A glutamate on a helix marks the site we are looking at, with greasy leucines and valines to one side of it and more acids to the other. It belongs to a carrier domain-containing protein from Eubacterium sp. AF36-5BH, possibly just one domain of it. Everything I say about structures and binding is computed, and none of it is measured.

Here is the target: MRRENAVDIKEGVIECIETIISEIVSGIVVDENTLISREIGIDSLGIVSLVLELEDKFEIDLDDYLADIRSCKDVKTLIEVVTKAKNS

Our starting binder is an antibody Fv: VH: DVKLVESGGGLVKLGGSLKLSCAASGFTFSDYGMSWVRQTPEKRLELVATISKGGKLPYHPDTMKGRFTISRDNAKNTLYLQMSSLKSEDTALYYCARHYSKYSPLLAYWGQGTTLTVSS VL: DVVMTQTPLSLPVSLGDPASISCRSSQSFVDSNRINRLHWYLQKPGQSPKLLIYKLSERFSGVPDKFSGSGSGTDFTLKISRVEAEDQGVYFCSQHLGVKITFGGGTKLEIK

Here is the predicted structure of the unmutated complex.
């Protein structure tokens, strides 16, 4: 079984973030350098929603990665955590 | 087969408290997230709370104003809903629901419900 | 908050006729990422809701192929190719965005 495309993981994580923030903010372009912060609409509730979106999108279990996810400062770091969880 | 049995409903006065339980069987309880959904007398369905499979990620909609607390005991295969400061609009049939799969939060399996009536 | 609006509220149908139920969301569902969030339930008289269609168009286990779901953007449709007495009940559409789950108001299908 070949490894899933790395571009697909990056793209999918960005889509999950866009989904979460779409109700709160507009005009934000999300890329891997975007900071994960309350100012773009991701507070503690937003993190819970983000975890659920990621689990659904990638069909992965993130229960063991919650602390890592809560400490992510930017989208790039979150992509790394999701990649690690998907490959485990 | 998936089986969900709610209990603990009843008649409660305004401002009162009540704890609902949902006994789960027929699947590995700790592998799935769970939710409470209520059906009002007008037959509308509303999410009340959701909790992740490990119990680490509880969620309650803003309309519950922190009056409701979802929890689970995976050793007892039981989901709970602690309700307080009850209002007349909380009168409803309360369903326990299991998520579709280990990864998907859609509500695939529902119990038969337990009725809460809030009276003045 | 996404509002799901169902039409019609009441749908009397002759036995054996097709039926069509509409659901509209207050927010547009963009591309394939969002279609996984639109579901349909049937609540038969005296029963709890049962999952019928999930992820827009996938039939849940045991659901006959006379039920089909479709749609895009804000507009979604459940079709029943040939209505039988056992199909009577209230049909609900539902969607989720993260932790937020909302339901349509329901469509009551009855044999006239």
């Amino acid at each position: 079984m070949r490894r899933e495309n790395a571009v697909d993981i990056k793209e999918g994580v960005i889509e999950c973030i866009e989904t979460i923030i779409s109700e709160i903010v507009s005009g934000i372009v999300v890329d891997e350098n975007t900071l994960i912060s309350r100012e773009i609409g991701i507070d503690s509730l937003g993190i819970v929603s983000l975890v659920l979106e990621l689990e659904d999108k990638f069909e992965i279990d993130l229960d063991d990665y919650l602390a890592d996810i809560r400490s992510c400062k930017d989208v790039k770091t979150l992509i790394e955590v999701v990649t690690k969880a998907k490959n485990s | 087969d998936v089986k969900l049995v709610e209990s603990g409903g009843g008649l409660v006065k305004l401002g009162g408290s009540l704890k609902l339980s949902c006994a789960a069987s027929g699947f590995t309880f700790s592998d799935y997230g769970m939710s409470w959904v209520r059906q009002t007398p007008e037959k509308r369905l509303e999410l009340v709370a959701t909790i992740s499979k490990g119990g680490k990620l509880p969620y309650h909609p803003d309309t519950m104003k922190g009056r409701f607390t979802i929890s689970r005991d995976n050793a007892k295969n039981t989901l709970y809903l602690q309700m307080s400061s009850l209002k007349s609009e909380d009168t409803a049939l309360y369903y326990c629901a299991r998520h579709y799969s280990k990864y998907s939060p859609l509500l695939a399996y529902w119990g038969q419900g337990t009725t809460l009536t809030v009276s003045s | 908050d996404v509002v799901m609006t169902q039409t019609p509220l009441s749908l009397p149908v002759s036995l054996g006729d097709p039926a069509s139920i509409s659901c509209r969301s207050s927010q547009s569902f963009v591309d394939s990422n969002r279609i996984n969030r639109l579901h349909w339930y049937l609540q038969k008289p005296g029963q709890s809701p049962k999952l019928l269609i999930y992820k827009l168009s996938e039939r849940f286990s045991g659901v006959p192929d006379k039920f089909s779901g479709s749609g895009s953007g804000t507009d979604f449709t459940l079709k029943i190719s040939r209505v039988e007495a056992e199909d009577q009940g209230v049909y609900f559409c539902s969607q989720h965005l993260g932790v937020k789950i909302t339901f349509g108001g329901g469509t009551k299908l009855e044999i006239k």

Numbering runs sequentially along each chain. I call binder residues heavy-chain or light-chain, and all others are the target's. Each mutant is compared with the reference, the best design so far, which begins as this Fv.

We alter the binder with glutamate in place of heavy-chain Leu57 and leucine in place of light-chain Val99. Its predicted grip loosens. In the reference, heavy-chain Leu57 rests on Val48, Val51 and Leu66, and light-chain Val99 on Ser49 and Leu52. The mutant has no reliable pose. A charge probably suits that greasy patch poorly, but this pair cannot assign the blame.

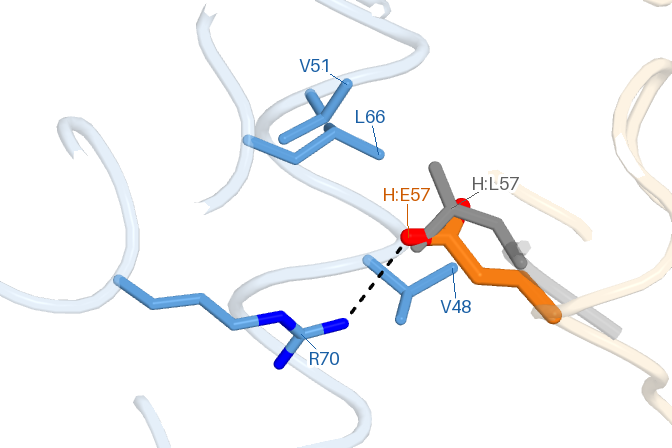
Glutamate in place of heavy-chain Leu57 near Val48, Val51 and Leu66, with the old side chain gray, the new one orange and target residues blue. Throughout, dashed lines are the polar contacts of just the one model drawn; the text counts only contacts that most of the models share.

Carrying only leucine in place of light-chain Val99, the binder is predicted to bind worse than the reference. Again the pose is uncertain. Both side chains are hydrophobic, so I suspect shape: the space against Ser49 and Leu52 may fit only the shorter valine.

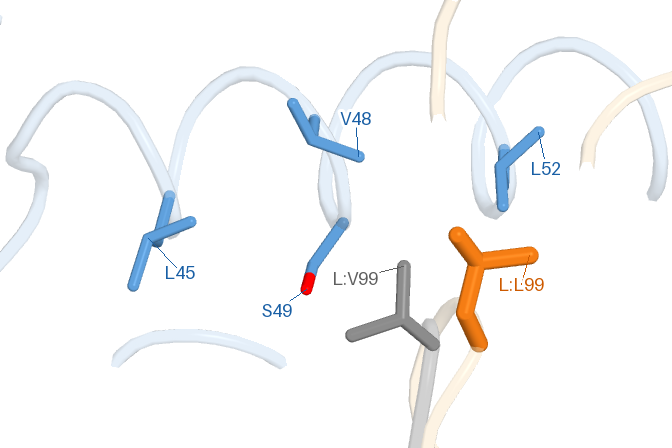
Leucine in place of light-chain Val99, with Leu45, Val48, Ser49 and Leu52.

Now we look at glutamine in place of heavy-chain Tyr103. The prediction is reduced binding. The tyrosine, in CDR-H3, lies against Glu59 and Ile60 in a target loop. The mutant gives no dependable pose, and a flexible amide may be a poor substitute for a broad ring.

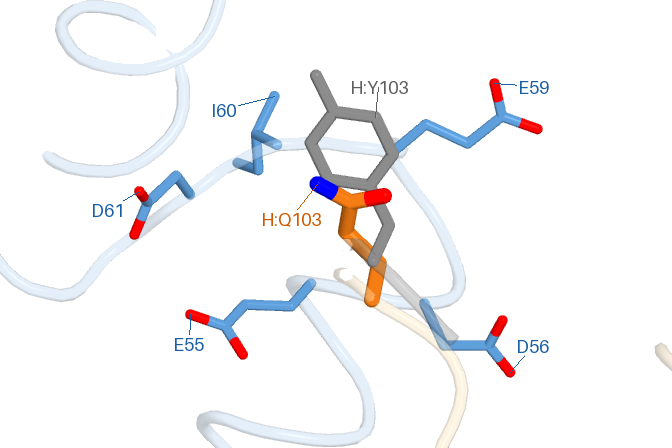
Glutamine in place of heavy-chain Tyr103, with Glu59, Ile60 and Asp61.

We put arginine in place of heavy-chain Tyr103, and the modelled grip weakens. A positive charge might seem natural beside Glu59, yet no convincing pose emerges. Charge apparently cannot replace the ring's packing.

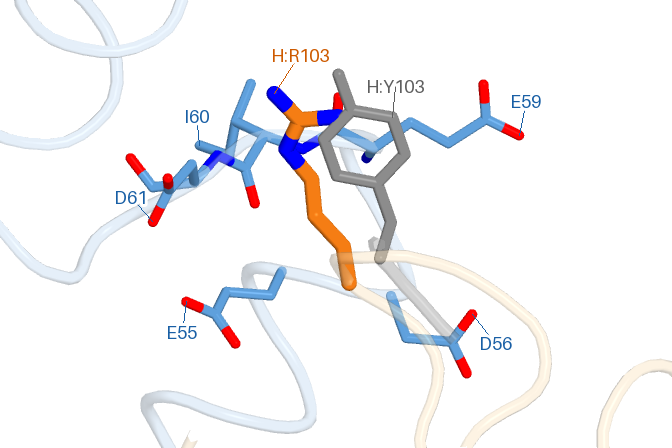
Arginine in place of heavy-chain Tyr103, laid onto the reference pose, with Glu59, Ile60 and Asp61.

With threonine in place of heavy-chain Gly54 and serine in place of heavy-chain Tyr103, the binder is expected to bind worse. The glycine only grazes Asp63, and the mutant's placement is uncertain. Losing the ring could be enough, though the threonine may contribute.

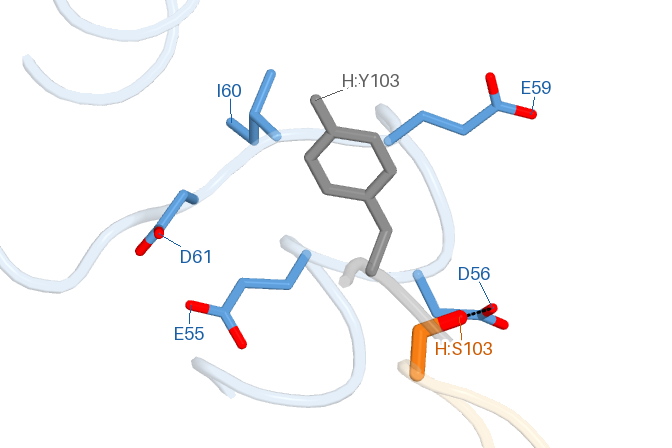
Serine in place of heavy-chain Tyr103, with Glu59, Ile60 and Asp61.

Next is histidine in place of light-chain Leu97. Predicted binding is about the same. Both residues sit against Thr19 and Glu23, and histidine adds a hydrogen bond to Glu23, perhaps worth little more than the bonds to water it displaces. We keep the reference.

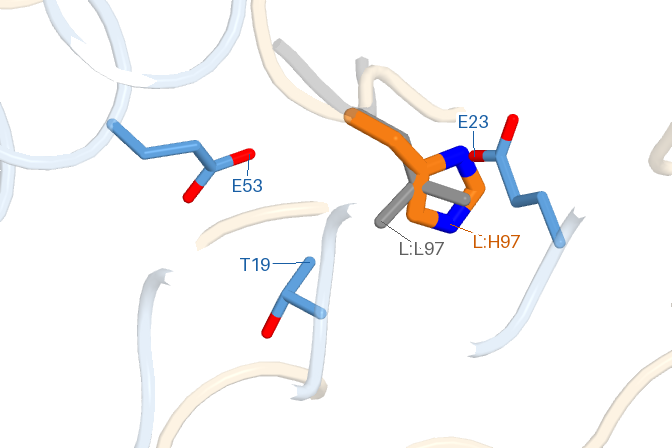
Histidine in place of light-chain Leu97, with Thr19, Glu23 and Glu53.

We introduce glutamine in place of light-chain His96, and the computed grip tightens. The histidine just brushes Asp56 and the glutamine has no lasting target contact, so contacts do not explain this. The mutant becomes our reference.

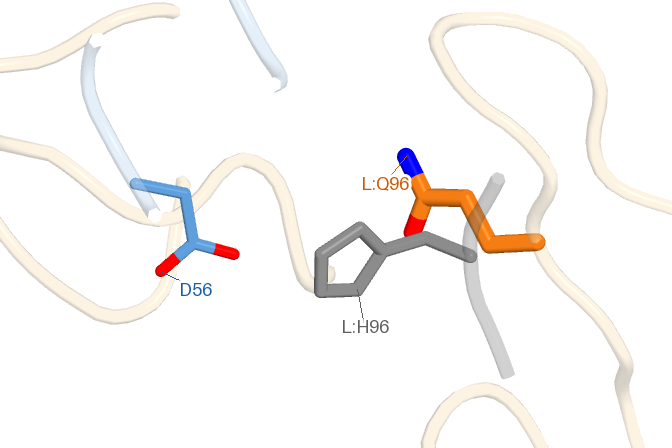
Glutamine in place of light-chain His96, with Asp56.

Carrying asparagine in place of light-chain Asp31, the binder is predicted to bind better. The aspartate makes no steady contact in the reference, though in the starting design it lies near the like charge of Glu15. Asparagine hydrogen-bonds to the backbone of Glu18. Trading an acid for a hydrogen-bond donor plausibly suits this acidic helix, and we carry it forward.

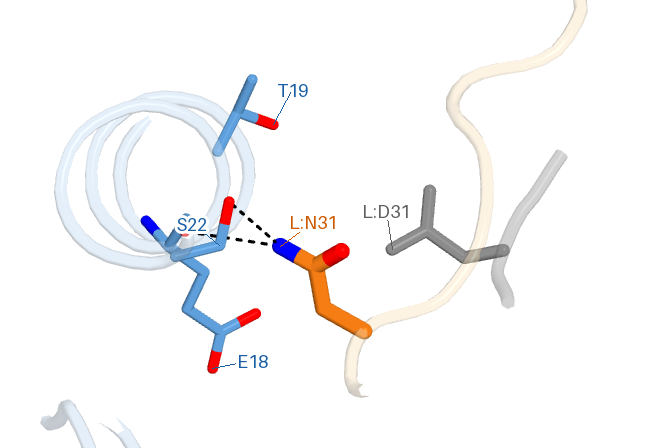
Asparagine in place of light-chain Asp31, with the old binder laid onto the new pose, beside Glu18, Thr19 and Ser22.

Consider asparagine in place of heavy-chain Tyr103. The prediction is sharply reduced binding. The tyrosine here covers Glu59, Ile60 and Asp61. Asparagine still touches Glu59 and Ile60, hydrogen-bonds to the Ile60 backbone, and makes a backbone-to-backbone bond with Asp56, while heavy-chain Tyr59 reaches Leu45. Those additions cannot explain the drop. Taking this position's mutants together, I infer that the aromatic surface is what counts.

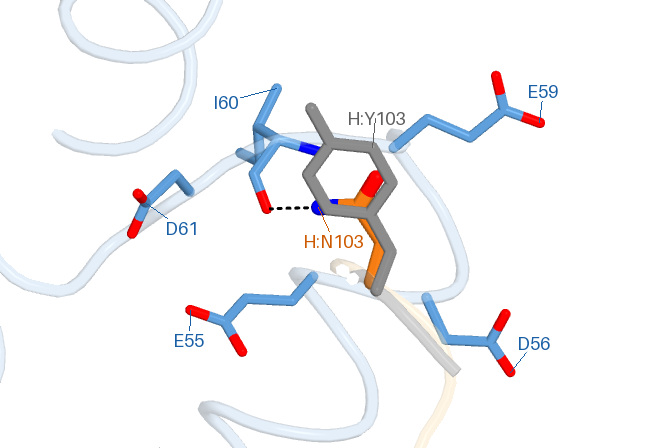
Asparagine in place of heavy-chain Tyr103, with Asp56, Glu59, Ile60 and Asp61.

We change the binder with histidine in place of light-chain Lys100, and its predicted hold slackens. Lysine forms a salt bridge with Glu23. Histidine, shorter and mostly neutral, merely skims Leu45 and Ser49, so the lost charge pair is the likely cost.

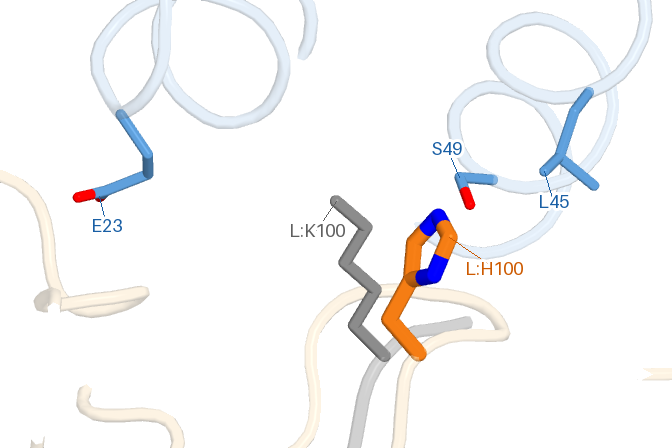
Histidine in place of light-chain Lys100, with Glu23, Leu45 and Ser49.

With glycine in place of heavy-chain Lys56, the binder is modelled to bind worse. Lysine leans on Leu66, whereas glycine hardly reaches Leu66 or Arg70. Elsewhere, the heavy-chain Gly54 backbone bonds to Asp63, and heavy-chain Tyr59 and light-chain Val99 meet Leu45, but light-chain Lys100 loses its salt bridge to Glu23. The losses seem to outweigh the gains.

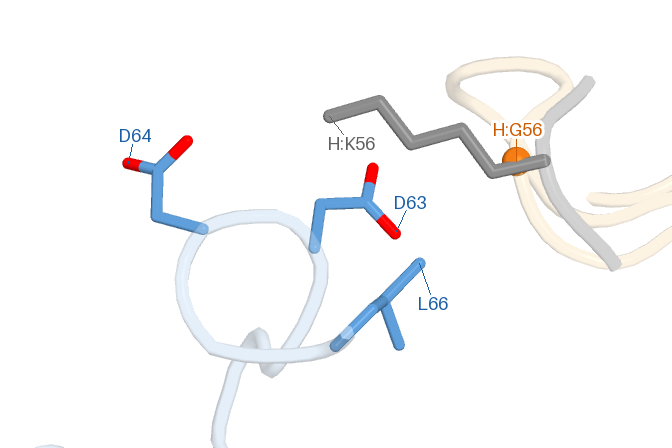
Glycine in place of heavy-chain Lys56, with Asp63, Asp64 and Leu66.

We turn to arginine in place of heavy-chain Ser52. Computed binding is essentially unchanged. Serine has no stable contact, while arginine lies on Leu52 and forms salt bridges with Glu55 and Asp63, and heavy-chain Tyr59 again meets Leu45. The cost of ordering and dehydrating a long charged side chain may cancel the benefit. The reference stays.

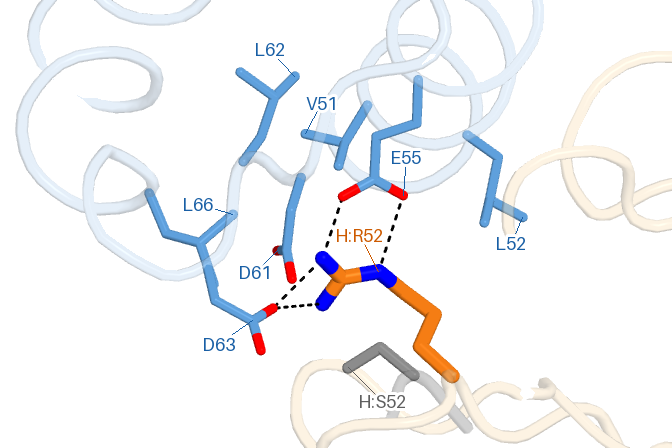
Arginine in place of heavy-chain Ser52, with Leu52, Glu55 and Asp63.

We put threonine in place of heavy-chain Pro58, and the predicted grip firms up. Neither residue steadily touches the target, but heavy-chain Tyr59 and light-chain Val99 now settle on Leu45. Removing proline may let CDR-H2 relax, although those contacts also appear in weaker mutants and cannot be the whole story. This is our new reference.

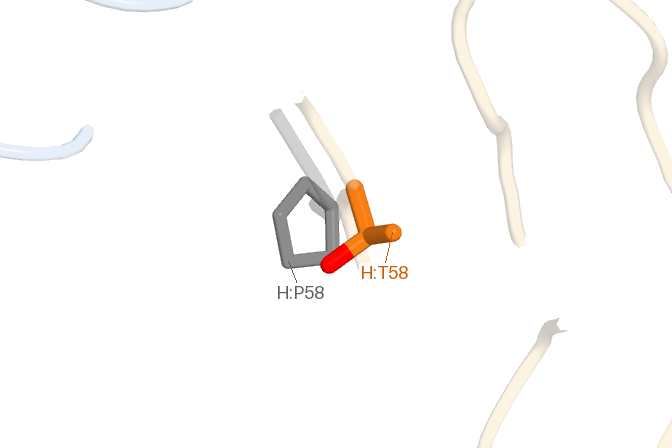
Threonine in place of heavy-chain Pro58, with no target residue close enough to draw.

Carrying arginine in place of light-chain Gly98, the binder is predicted to bind far worse. The glycine backbone hydrogen-bonds to Glu53, the glutamate I began with, and the mutant has no trustworthy pose. That close approach probably leaves no room for so large a side chain, whatever its charge.

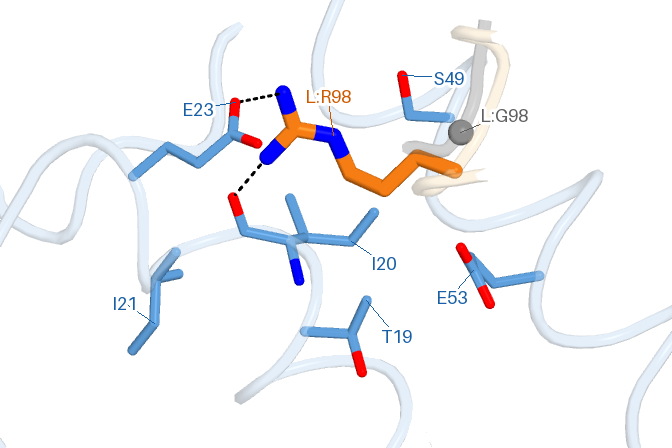
Arginine in place of light-chain Gly98, with Thr19, Glu23, Ser49 and Glu53.

Now take asparagine in place of heavy-chain Ser52 together with tyrosine in place of light-chain Leu97. The prediction is enhanced binding. Where serine grazes Asp63, asparagine hydrogen-bonds to it. Where leucine rests on Thr19, tyrosine only brushes Thr19 and Glu53. Neither replacement is tested alone, so the credit is shared, and we keep both.

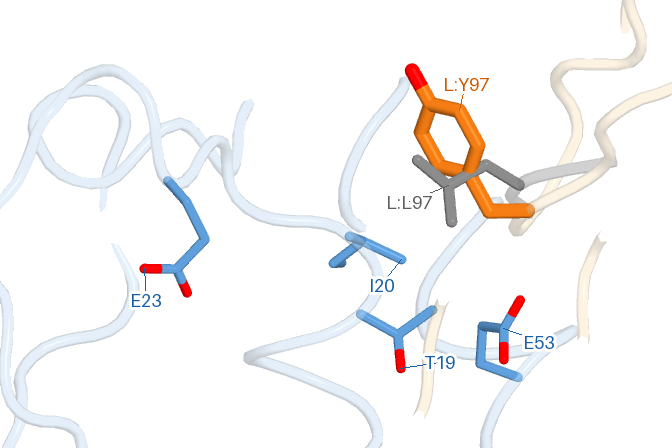
Tyrosine in place of light-chain Leu97, with Thr19, Glu23 and Glu53.

That mutant is the best overall, with a confidently modelled interface and far better predicted binding than the start. It carries heavy-chain Asn52 and Thr58, and light-chain Asn31, Gln96 and Tyr97.

Here is its sequence: VH: DVKLVESGGGLVKLGGSLKLSCAASGFTFSDYGMSWVRQTPEKRLELVATINKGGKLTYHPDTMKGRFTISRDNAKNTLYLQMSSLKSEDTALYYCARHYSKYSPLLAYWGQGTTLTVSS VL: DVVMTQTPLSLPVSLGDPASISCRSSQSFVNSNRINRLHWYLQKPGQSPKLLIYKLSERFSGVPDKFSGSGSGTDFTLKISRVEAEDQGVYFCSQQYGVKITFGGGTKLEIK

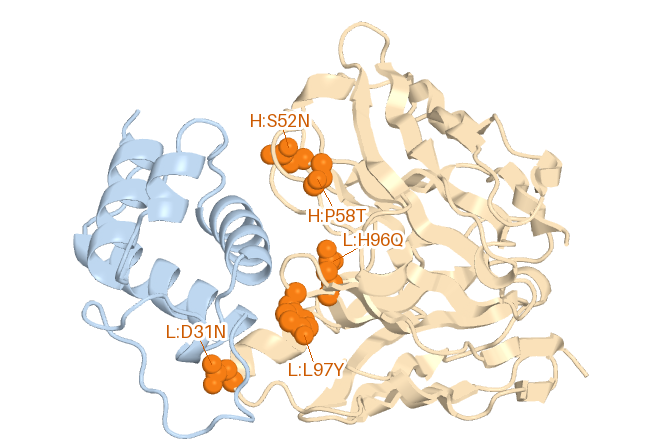
The final complex, with the target pale blue, the binder pale orange and side chains that differ from the start as orange spheres.

So what does this target want? The predictions favor hydrophobic cover for Leu45, Val48, Val51, Leu52 and Leu66, supplied by heavy-chain Leu57 and Tyr59 and a compact valine at light-chain position 99. They favor an aromatic ring at heavy-chain position 103, against Glu59 and Ile60, and glycine at light-chain position 98, whose backbone meets Glu53.

Around that core, the modelled acids take positive or neutral polar partners: light-chain Arg37 for Glu53, heavy-chain Lys53 for Asp61, heavy-chain Asn52 for Asp63, and heavy-chain Lys56 for Asp64. They also favor lysine at light-chain position 100, though its bridge to Glu23 is absent from the final model, along with light-chain Gln96 and heavy-chain Thr58, which seem to act indirectly.

The predictions argue against an acid at light-chain position 31, extra bulk at light-chain positions 98 and 99, and trading the heavy-chain Tyr103 ring for polar bonds. Acidic as this surface is, none of the added arginines improves predicted binding.